The target was the crossover junction endodeoxyribonuclease RusA from Bifidobacterium.

Target sequence: MEQPSEFTLCLPGDPVPKGRPRVYNGHAMTPKRTVRAEERLFAEFRLKYPQAKPYQCPVRLEAEFWMSHRGRPDLDNLLKLVLDSLNGVAYVDDAQVVESHAAKRMPDLWVYGAKGKYRKRKSGDPYTCCGHEYEPHLYIRIKPLPEWEPKERKQS

Starting minibinder sequence: MYELKADIYKYKGKYFLLVQILDKETGNVLELWFYRGLEDEEEAERIYERFKERYEKEGNFEFKVYYHNFDN

Predicted starting complex, target first:
Amino acid sequence: MEQPSEFTLCLPGDPVPKGRPRVYNGHAMTPKRTVRAEERLFAEFRLKYPQAKPYQCPVRLEAEFWMSHRGRPDLDNLLKLVLDSLNGVAYVDDAQVVESHAAKRMPDLWVYGAKGKYRKRKSGDPYTCCGHEYEPHLYIRIKPLPEWEPKERKQS
Amino acid sequence: MYELKADIYKYKGKYFLLVQILDKETGNVLELWFYRGLEDEEEAERIYERFKERYEKEGNFEFKVYYHNFDN
């Protein structure tokens, strides 16, 4: 039984960040939106890879966050949701992620209008990034690095 | 105007590199790269130099490097 040579996942729709836990009566509670996004990511992973086991070796994580707008959330919160959602799923522990690359892609402020002139993007326009159309989505790639070794100086 | 920011960390005898691209007007981080298990500070610096060479050609980047030693 062979593991995939990598995991890839594409989730249509606006990427959702890891929301700040709320402290209520001394308890930290994860926002419902964050919980639902993590559950969706897990479900989509299991649909695509129903029999895969988490990688136990070092891995490289790539994440592309293709947004519907230019506002929040911050890249670090977007990445945190992905890292947390894949714990025990694509890898046993996120300490296995020894290389990562994350990018937040946002729609162009200016679009090329019908009269051959740039104008400010408005609601209803197709999403473009550097002039190329896209639909908002989250793209994830996890690649095992089984021959990766930590390189440490002998030091105190 | 953008900033390419490199943070080189030493923690528990291990070296890490975080490279970020920030939009200086908004403070937003647009892209990041993270490397663990680097051999030494020089390896981190070599990786950073590849980023600097790549983005210098754009003409609209500032470059900053910070060193953090958490072992002392």

All structures and effects on binding described here were computed predictions, and none was measured.

Trial 1 swapped binder L32->A, and the short version was that binding likely became far worse. In the starting design, L32 sat on the binder's third strand, paired its backbone with target A102 and rested against target L75, L79 and A102. With alanine, no reliable binding arrangement emerged. A lone methyl group was probably too small to cover this hydrophobic patch, and leucine stayed.

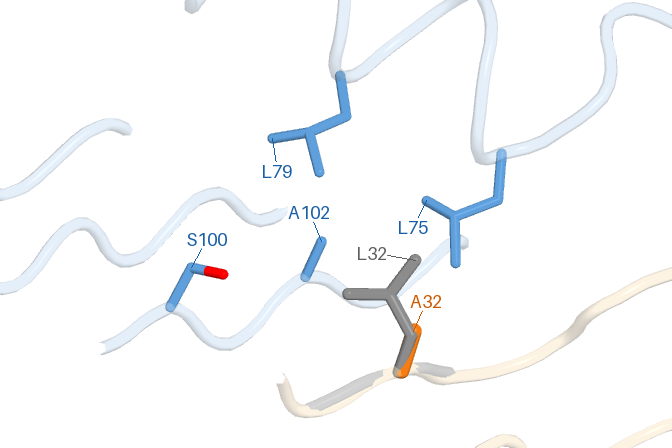
Binder L32->A laid onto the earlier pose, with the old side chain gray, the new one orange and target L75, L79, S100 and A102 blue. Throughout, dashed lines are the polar contacts of just the one model drawn; some don't hold up in repeat predictions, and the text doesn't count them.

Trial 2 made the swap G37->A in a binder loop; relative to the starting design, predicted binding deteriorated. G37 had shared a backbone hydrogen bond with target K151, whereas the variant could not be placed with confidence. Alanine has the same backbone groups, so that contact alone did not explain the loss. The swap was dropped.

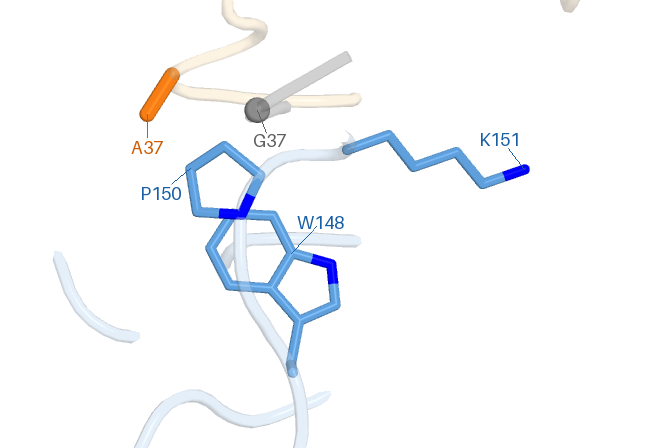
Binder G37->A with target W148, P150 and K151.

In trial 3, the L32->F form of the binder was predicted to grip the target far less tightly. Leucine's fit against target L75, L79 and A102 gave way to an uncertain pose, although phenylalanine is also hydrophobic. With both a smaller and a larger residue disfavored, the patch seemed to select for size and shape, and L32 was retained.

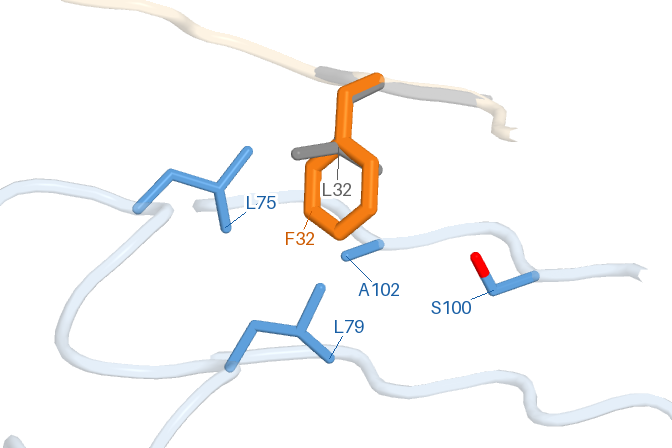
Binder L32->F laid onto the earlier pose, with target L75, L79, S100 and A102.

For D40->Y in trial 4, the verdict was likely better binding. The aspartate in this binder loop had lain against target R153, and tyrosine lay against E152 instead. Binder R36 also reached target V97, and binder E43 gained a hydrogen bond to the backbone of target K151, while binder E39 stopped packing against that lysine. A large neutral side chain may have suited the neighborhood of acidic E152 better than a negative charge. This variant became the best design so far.

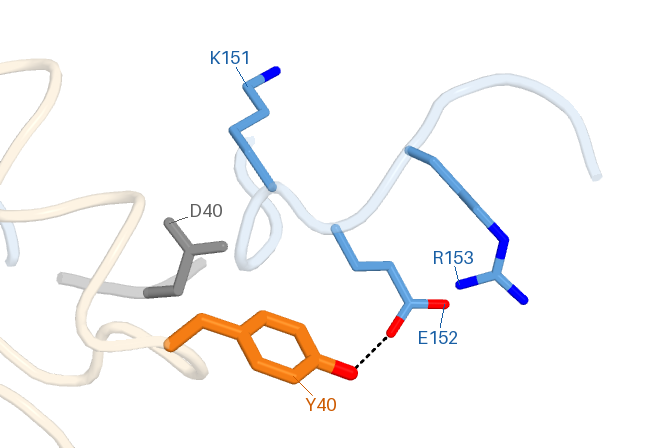
Binder D40->Y with target K151, E152 and R153.

Trial 5 introduced Y35->H on the binder's third strand; against the best design so far, modelled binding declined. Histidine leaned on target E99 just as tyrosine had. Binder W33 even gained a hydrogen bond to target H101, and binder E39 touched target K151 again. The contacts therefore did not account for the decline, and Y35 stayed.

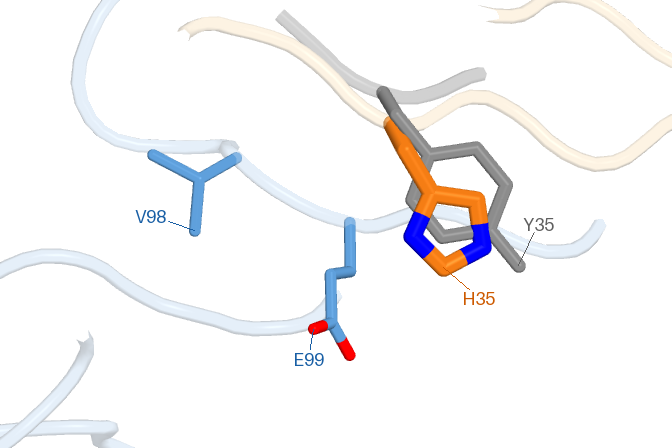
Binder Y35->H with target V98 and E99.

The R36->W form in trial 6 was expected to hold the target far less tightly. In the binder loop after the third strand, R36 had nestled against target A95, V97 and V98 and paired its backbone with V98. Tryptophan left no dependable pose and was discarded. Arginine's long, flexible chain could plausibly follow this surface in a way that a rigid double ring could not.

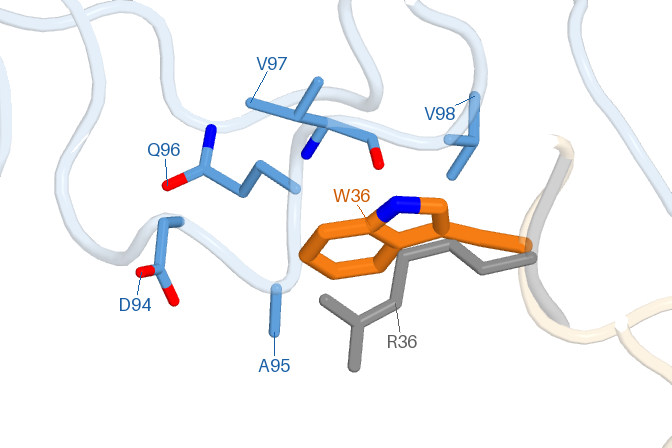
Binder R36->W laid onto the earlier pose, with target D94, A95, Q96, V97 and V98.

Trial 7 combined E31->Q with Y40->N, which in short likely made binding far worse. On the binder's third strand, E31 had hydrogen-bonded to target H101 and touched H101 and A103, while binder Y40 had met target E152. The double variant's placement was uncertain. Losing the charge at 31 or the ring at 40 could have mattered, but the effects could not be separated. Neither swap was kept.

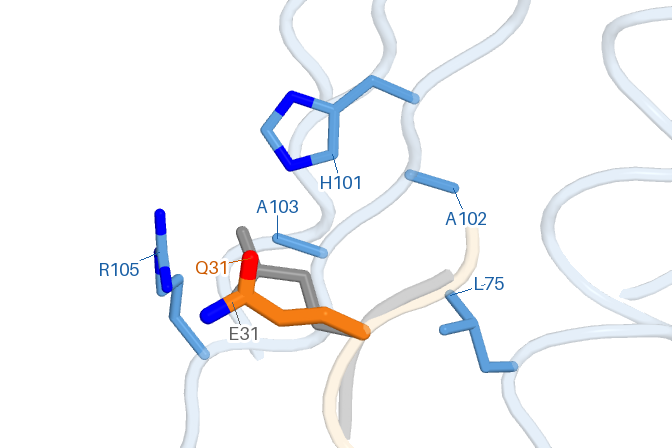
Binder E31->Q laid onto the earlier pose, with target L75, H101, A102, A103 and R105.

Trial 8 tested Y35->E; relative to the best design so far, predicted binding deteriorated sharply. Binder Y35 had rested on target E99, and no convincing complex was found with glutamate in its place. Repulsion between neighboring negative charges was a reasonable inference. Tyrosine remained.

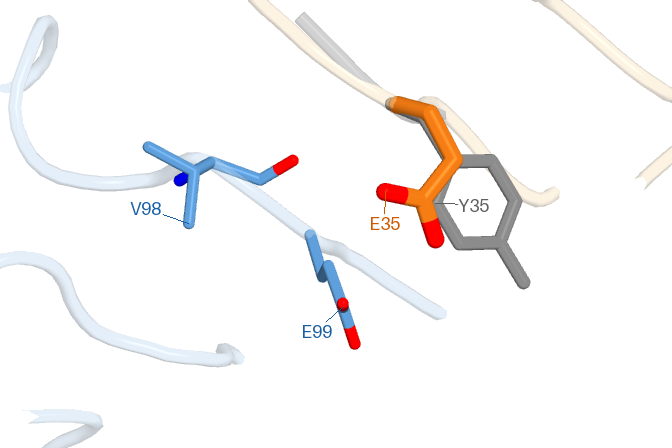
Binder Y35->E laid onto the earlier pose, with target V98 and E99.

In trial 9, the Y40->S form was computed to grip less tightly. Binder Y40 had lain against target E152, whereas serine made no lasting contact with the target. Taken with the earlier aspartate, this suggested that small polar side chains suited this loop position less well than a bulky one. Y40 was kept.

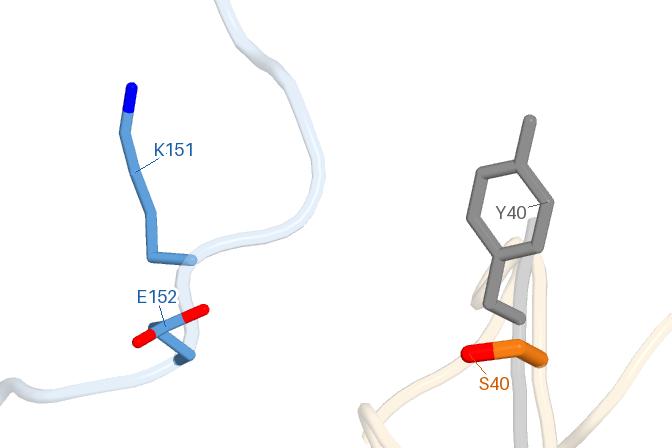
Binder Y40->S with target K151 and E152.

The short version for W33->T, trial 10, was likely worse binding. On the binder's third strand, tryptophan had packed against target H101, and threonine hydrogen-bonded to it instead. H101 also gained a bond from the backbone of binder L32 but lost the one from binder E31. The new polar contacts apparently did not make up for the broad ring and the lost bond, so W33 stayed.

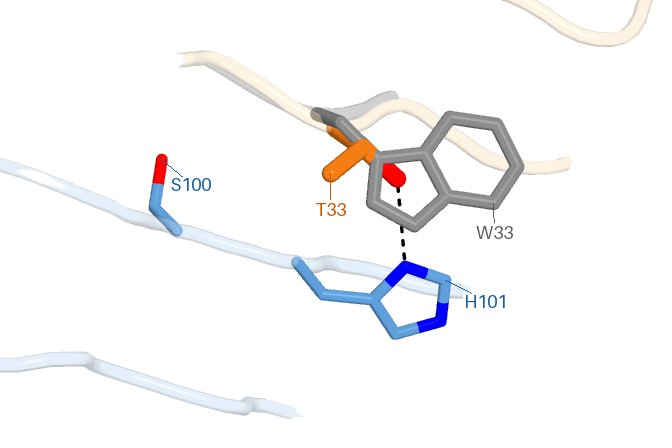
Binder W33->T with target S100 and H101.

Trial 11 brought in Y35->R, and predicted binding persisted about unchanged. The binder side chain moved from target E99 to W148. Binder W33 now touched and hydrogen-bonded to E99, and binder F34 reached target V97, while packing was lost between binder E31 and target H101 and between binder R36 and V97. Gains and losses may have cancelled. Position 35 thus tolerated a positive charge far better than a negative one, but the swap was not carried forward.

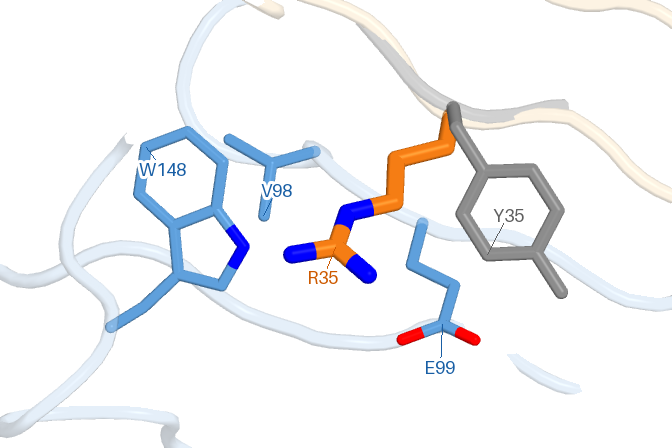
Binder Y35->R with target V98, E99 and W148.

In trial 12, the F34->T form was predicted to grip the target far more tightly. F34, on the binder's third strand, had offered only backbone pairing with target S100. Threonine kept that pairing and added hydrogen bonds to both the backbone and the side chain of S100, although binder E31 stopped packing against target H101. A hydroxyl held close to the main chain seemed well matched to this small polar partner. With T34 and Y40, this became the best design so far.

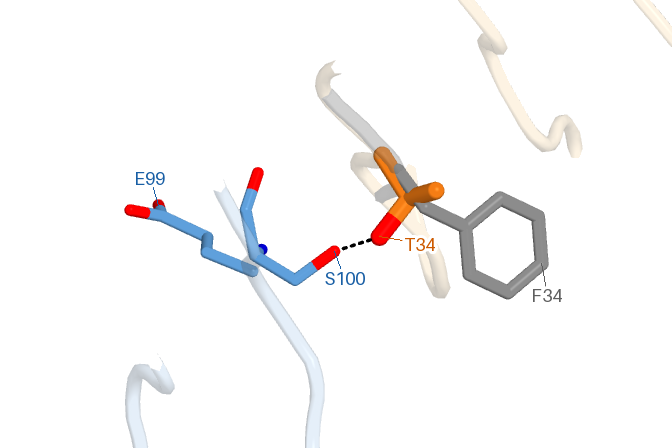
Binder F34->T with target E99 and S100.

Trial 13 paired two binder loop swaps, K12->E and G37->Y, and the upshot was likely better binding. Position 12 had no stable contact with the target before or after. G37 had by now only grazed target W148, whereas tyrosine hydrogen-bonded to the backbone of target A95 and lay against V98. Binder R36 traded its packing against target V97 for hydrogen bonds to the backbones of D94 and V97. The new contacts clustered around Y37, but neither swap was tested alone, so the gain belonged to the pair. Both entered the best design so far.

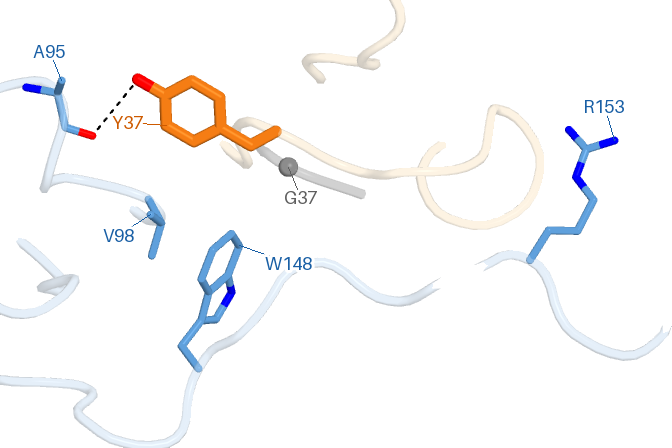
Binder G37->Y with target A95, V98, W148 and R153.

Trial 14 made the swap Y40->I; against the best design so far, modelled binding held about level. Binder Y40 had been touching target E152 and R153, while isoleucine made no persistent contact. Those contacts therefore appeared dispensable here, and bulk or hydrophobic character may have helped in another way, perhaps by shaping the binder's loop. Tyrosine was retained.

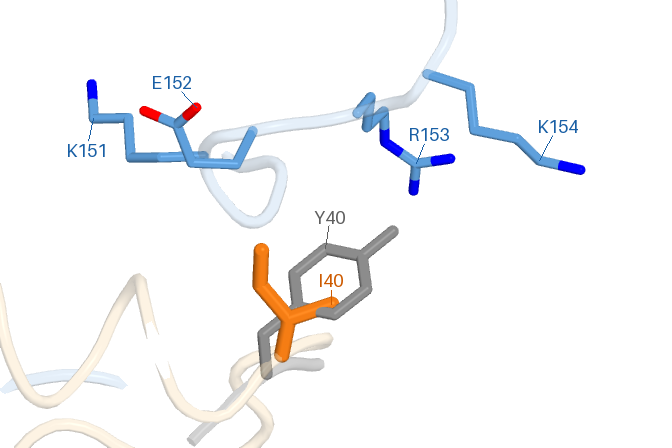
Binder Y40->I with target K151, E152, R153 and K154.

The T34->S form in trial 15 was expected to hold the target far less tightly. Serine preserved the backbone pairing with target S100 but lost threonine's additional hydrogen bonds, and renewed packing of binder L32 against target L79 did not compensate. Both residues carry a hydroxyl, so threonine's extra methyl group probably helped to orient it or to keep the strand extended. T34 stayed.

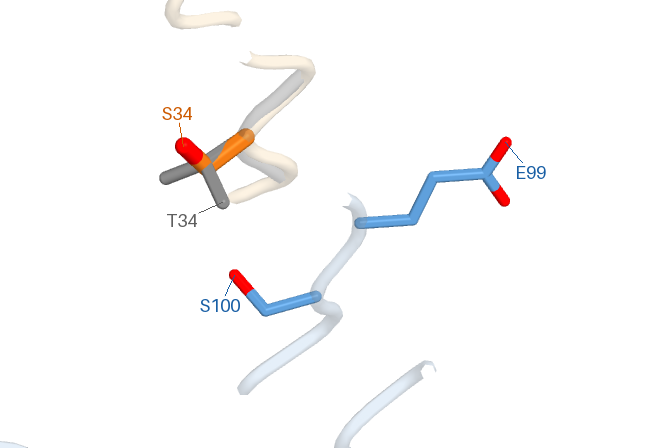
Binder T34->S with target E99 and S100.

Trial 16 joined W33->L with E39->W, and in brief, binding was likely far worse. Binder L33 still touched target H101, while binder loop position 39 shifted from target P150 to K151 and E152. Elsewhere, binder L32 lost its packing against target A102, and binder Y37 lost its hydrogen bond to target A95. The pair may have disturbed the seating of strand and loop, though neither swap could be blamed alone. Both were dropped.

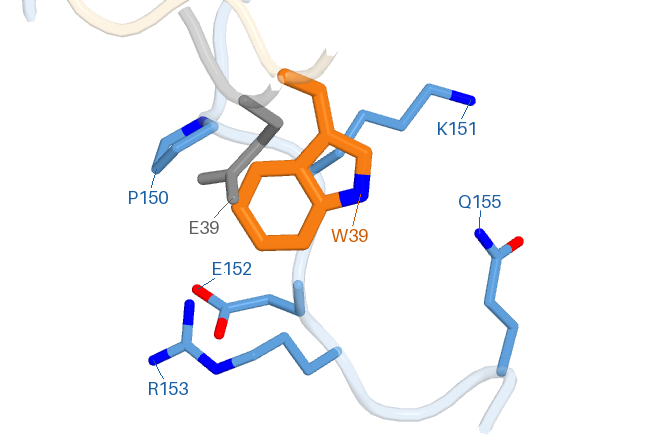
Binder E39->W with target P150, K151, E152, R153 and Q155.

Trial 17 tested T34->F; relative to the best design so far, predicted binding deteriorated greatly. Binder T34 had been hydrogen-bonded to target S100, and the variant had no trustworthy pose. Phenylalanine lacks a hydroxyl, which fitted the earlier results at this position, although it did not explain why earlier designs with F34 could still be placed. Threonine remained.

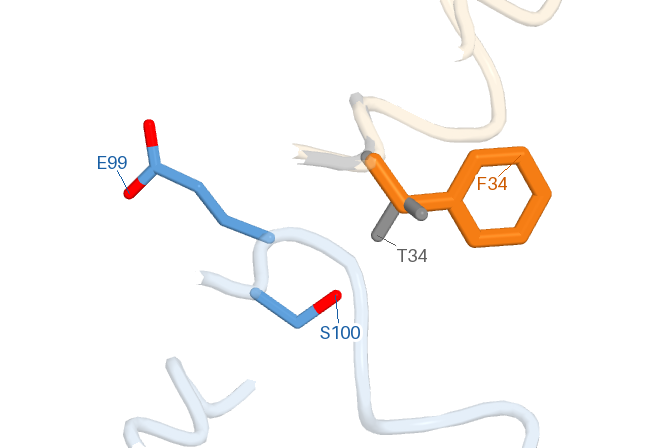
Binder T34->F laid onto the earlier pose, with target E99 and S100.

The best design overall came from trial 13. It carried K12->E, F34->T, G37->Y and D40->Y, had a confidently modelled interface and was predicted to bind far better than the start.

Final sequence: MYELKADIYKYEGKYFLLVQILDKETGNVLELWTYRYLEYEEEAERIYERFKERYEKEGNFEFKVYYHNFDN

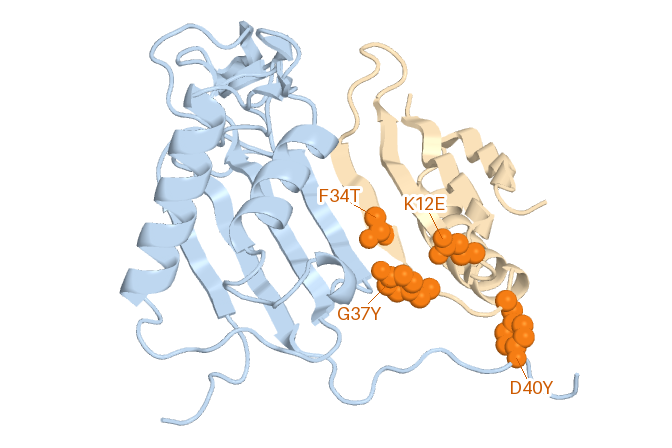
The whole final complex, with the target pale blue, the binder pale orange and the side chains that differ from the start as orange spheres.

The predictions favored a binder whose third strand paired with the target's strand, with binder L30, L32 and T34 bonding backbone to backbone with target K104, A102 and S100. Along it, they favored a medium aliphatic leucine at 32 against target L75 and A102, a broad tryptophan at 33 against target H101 and, most clearly, threonine at 34. Binder E31 bonded to H101 and formed a salt bridge with target R105, though it was never swapped alone. Binder position 35 accepted tyrosine or arginine.

In the following loop, the predictions favored a flexible arginine at 36 reaching the target backbone at D94, V97 and V98. Tyrosine at 37, introduced together with E12, met target A95 and V98, and position 40 suited a bulky tyrosine or isoleucine. The choices to avoid, as modelled, were alanine or phenylalanine at 32, threonine at 33, serine or phenylalanine at 34, histidine and especially glutamate at 35, tryptophan at 36, alanine at 37 and small polar residues at 40.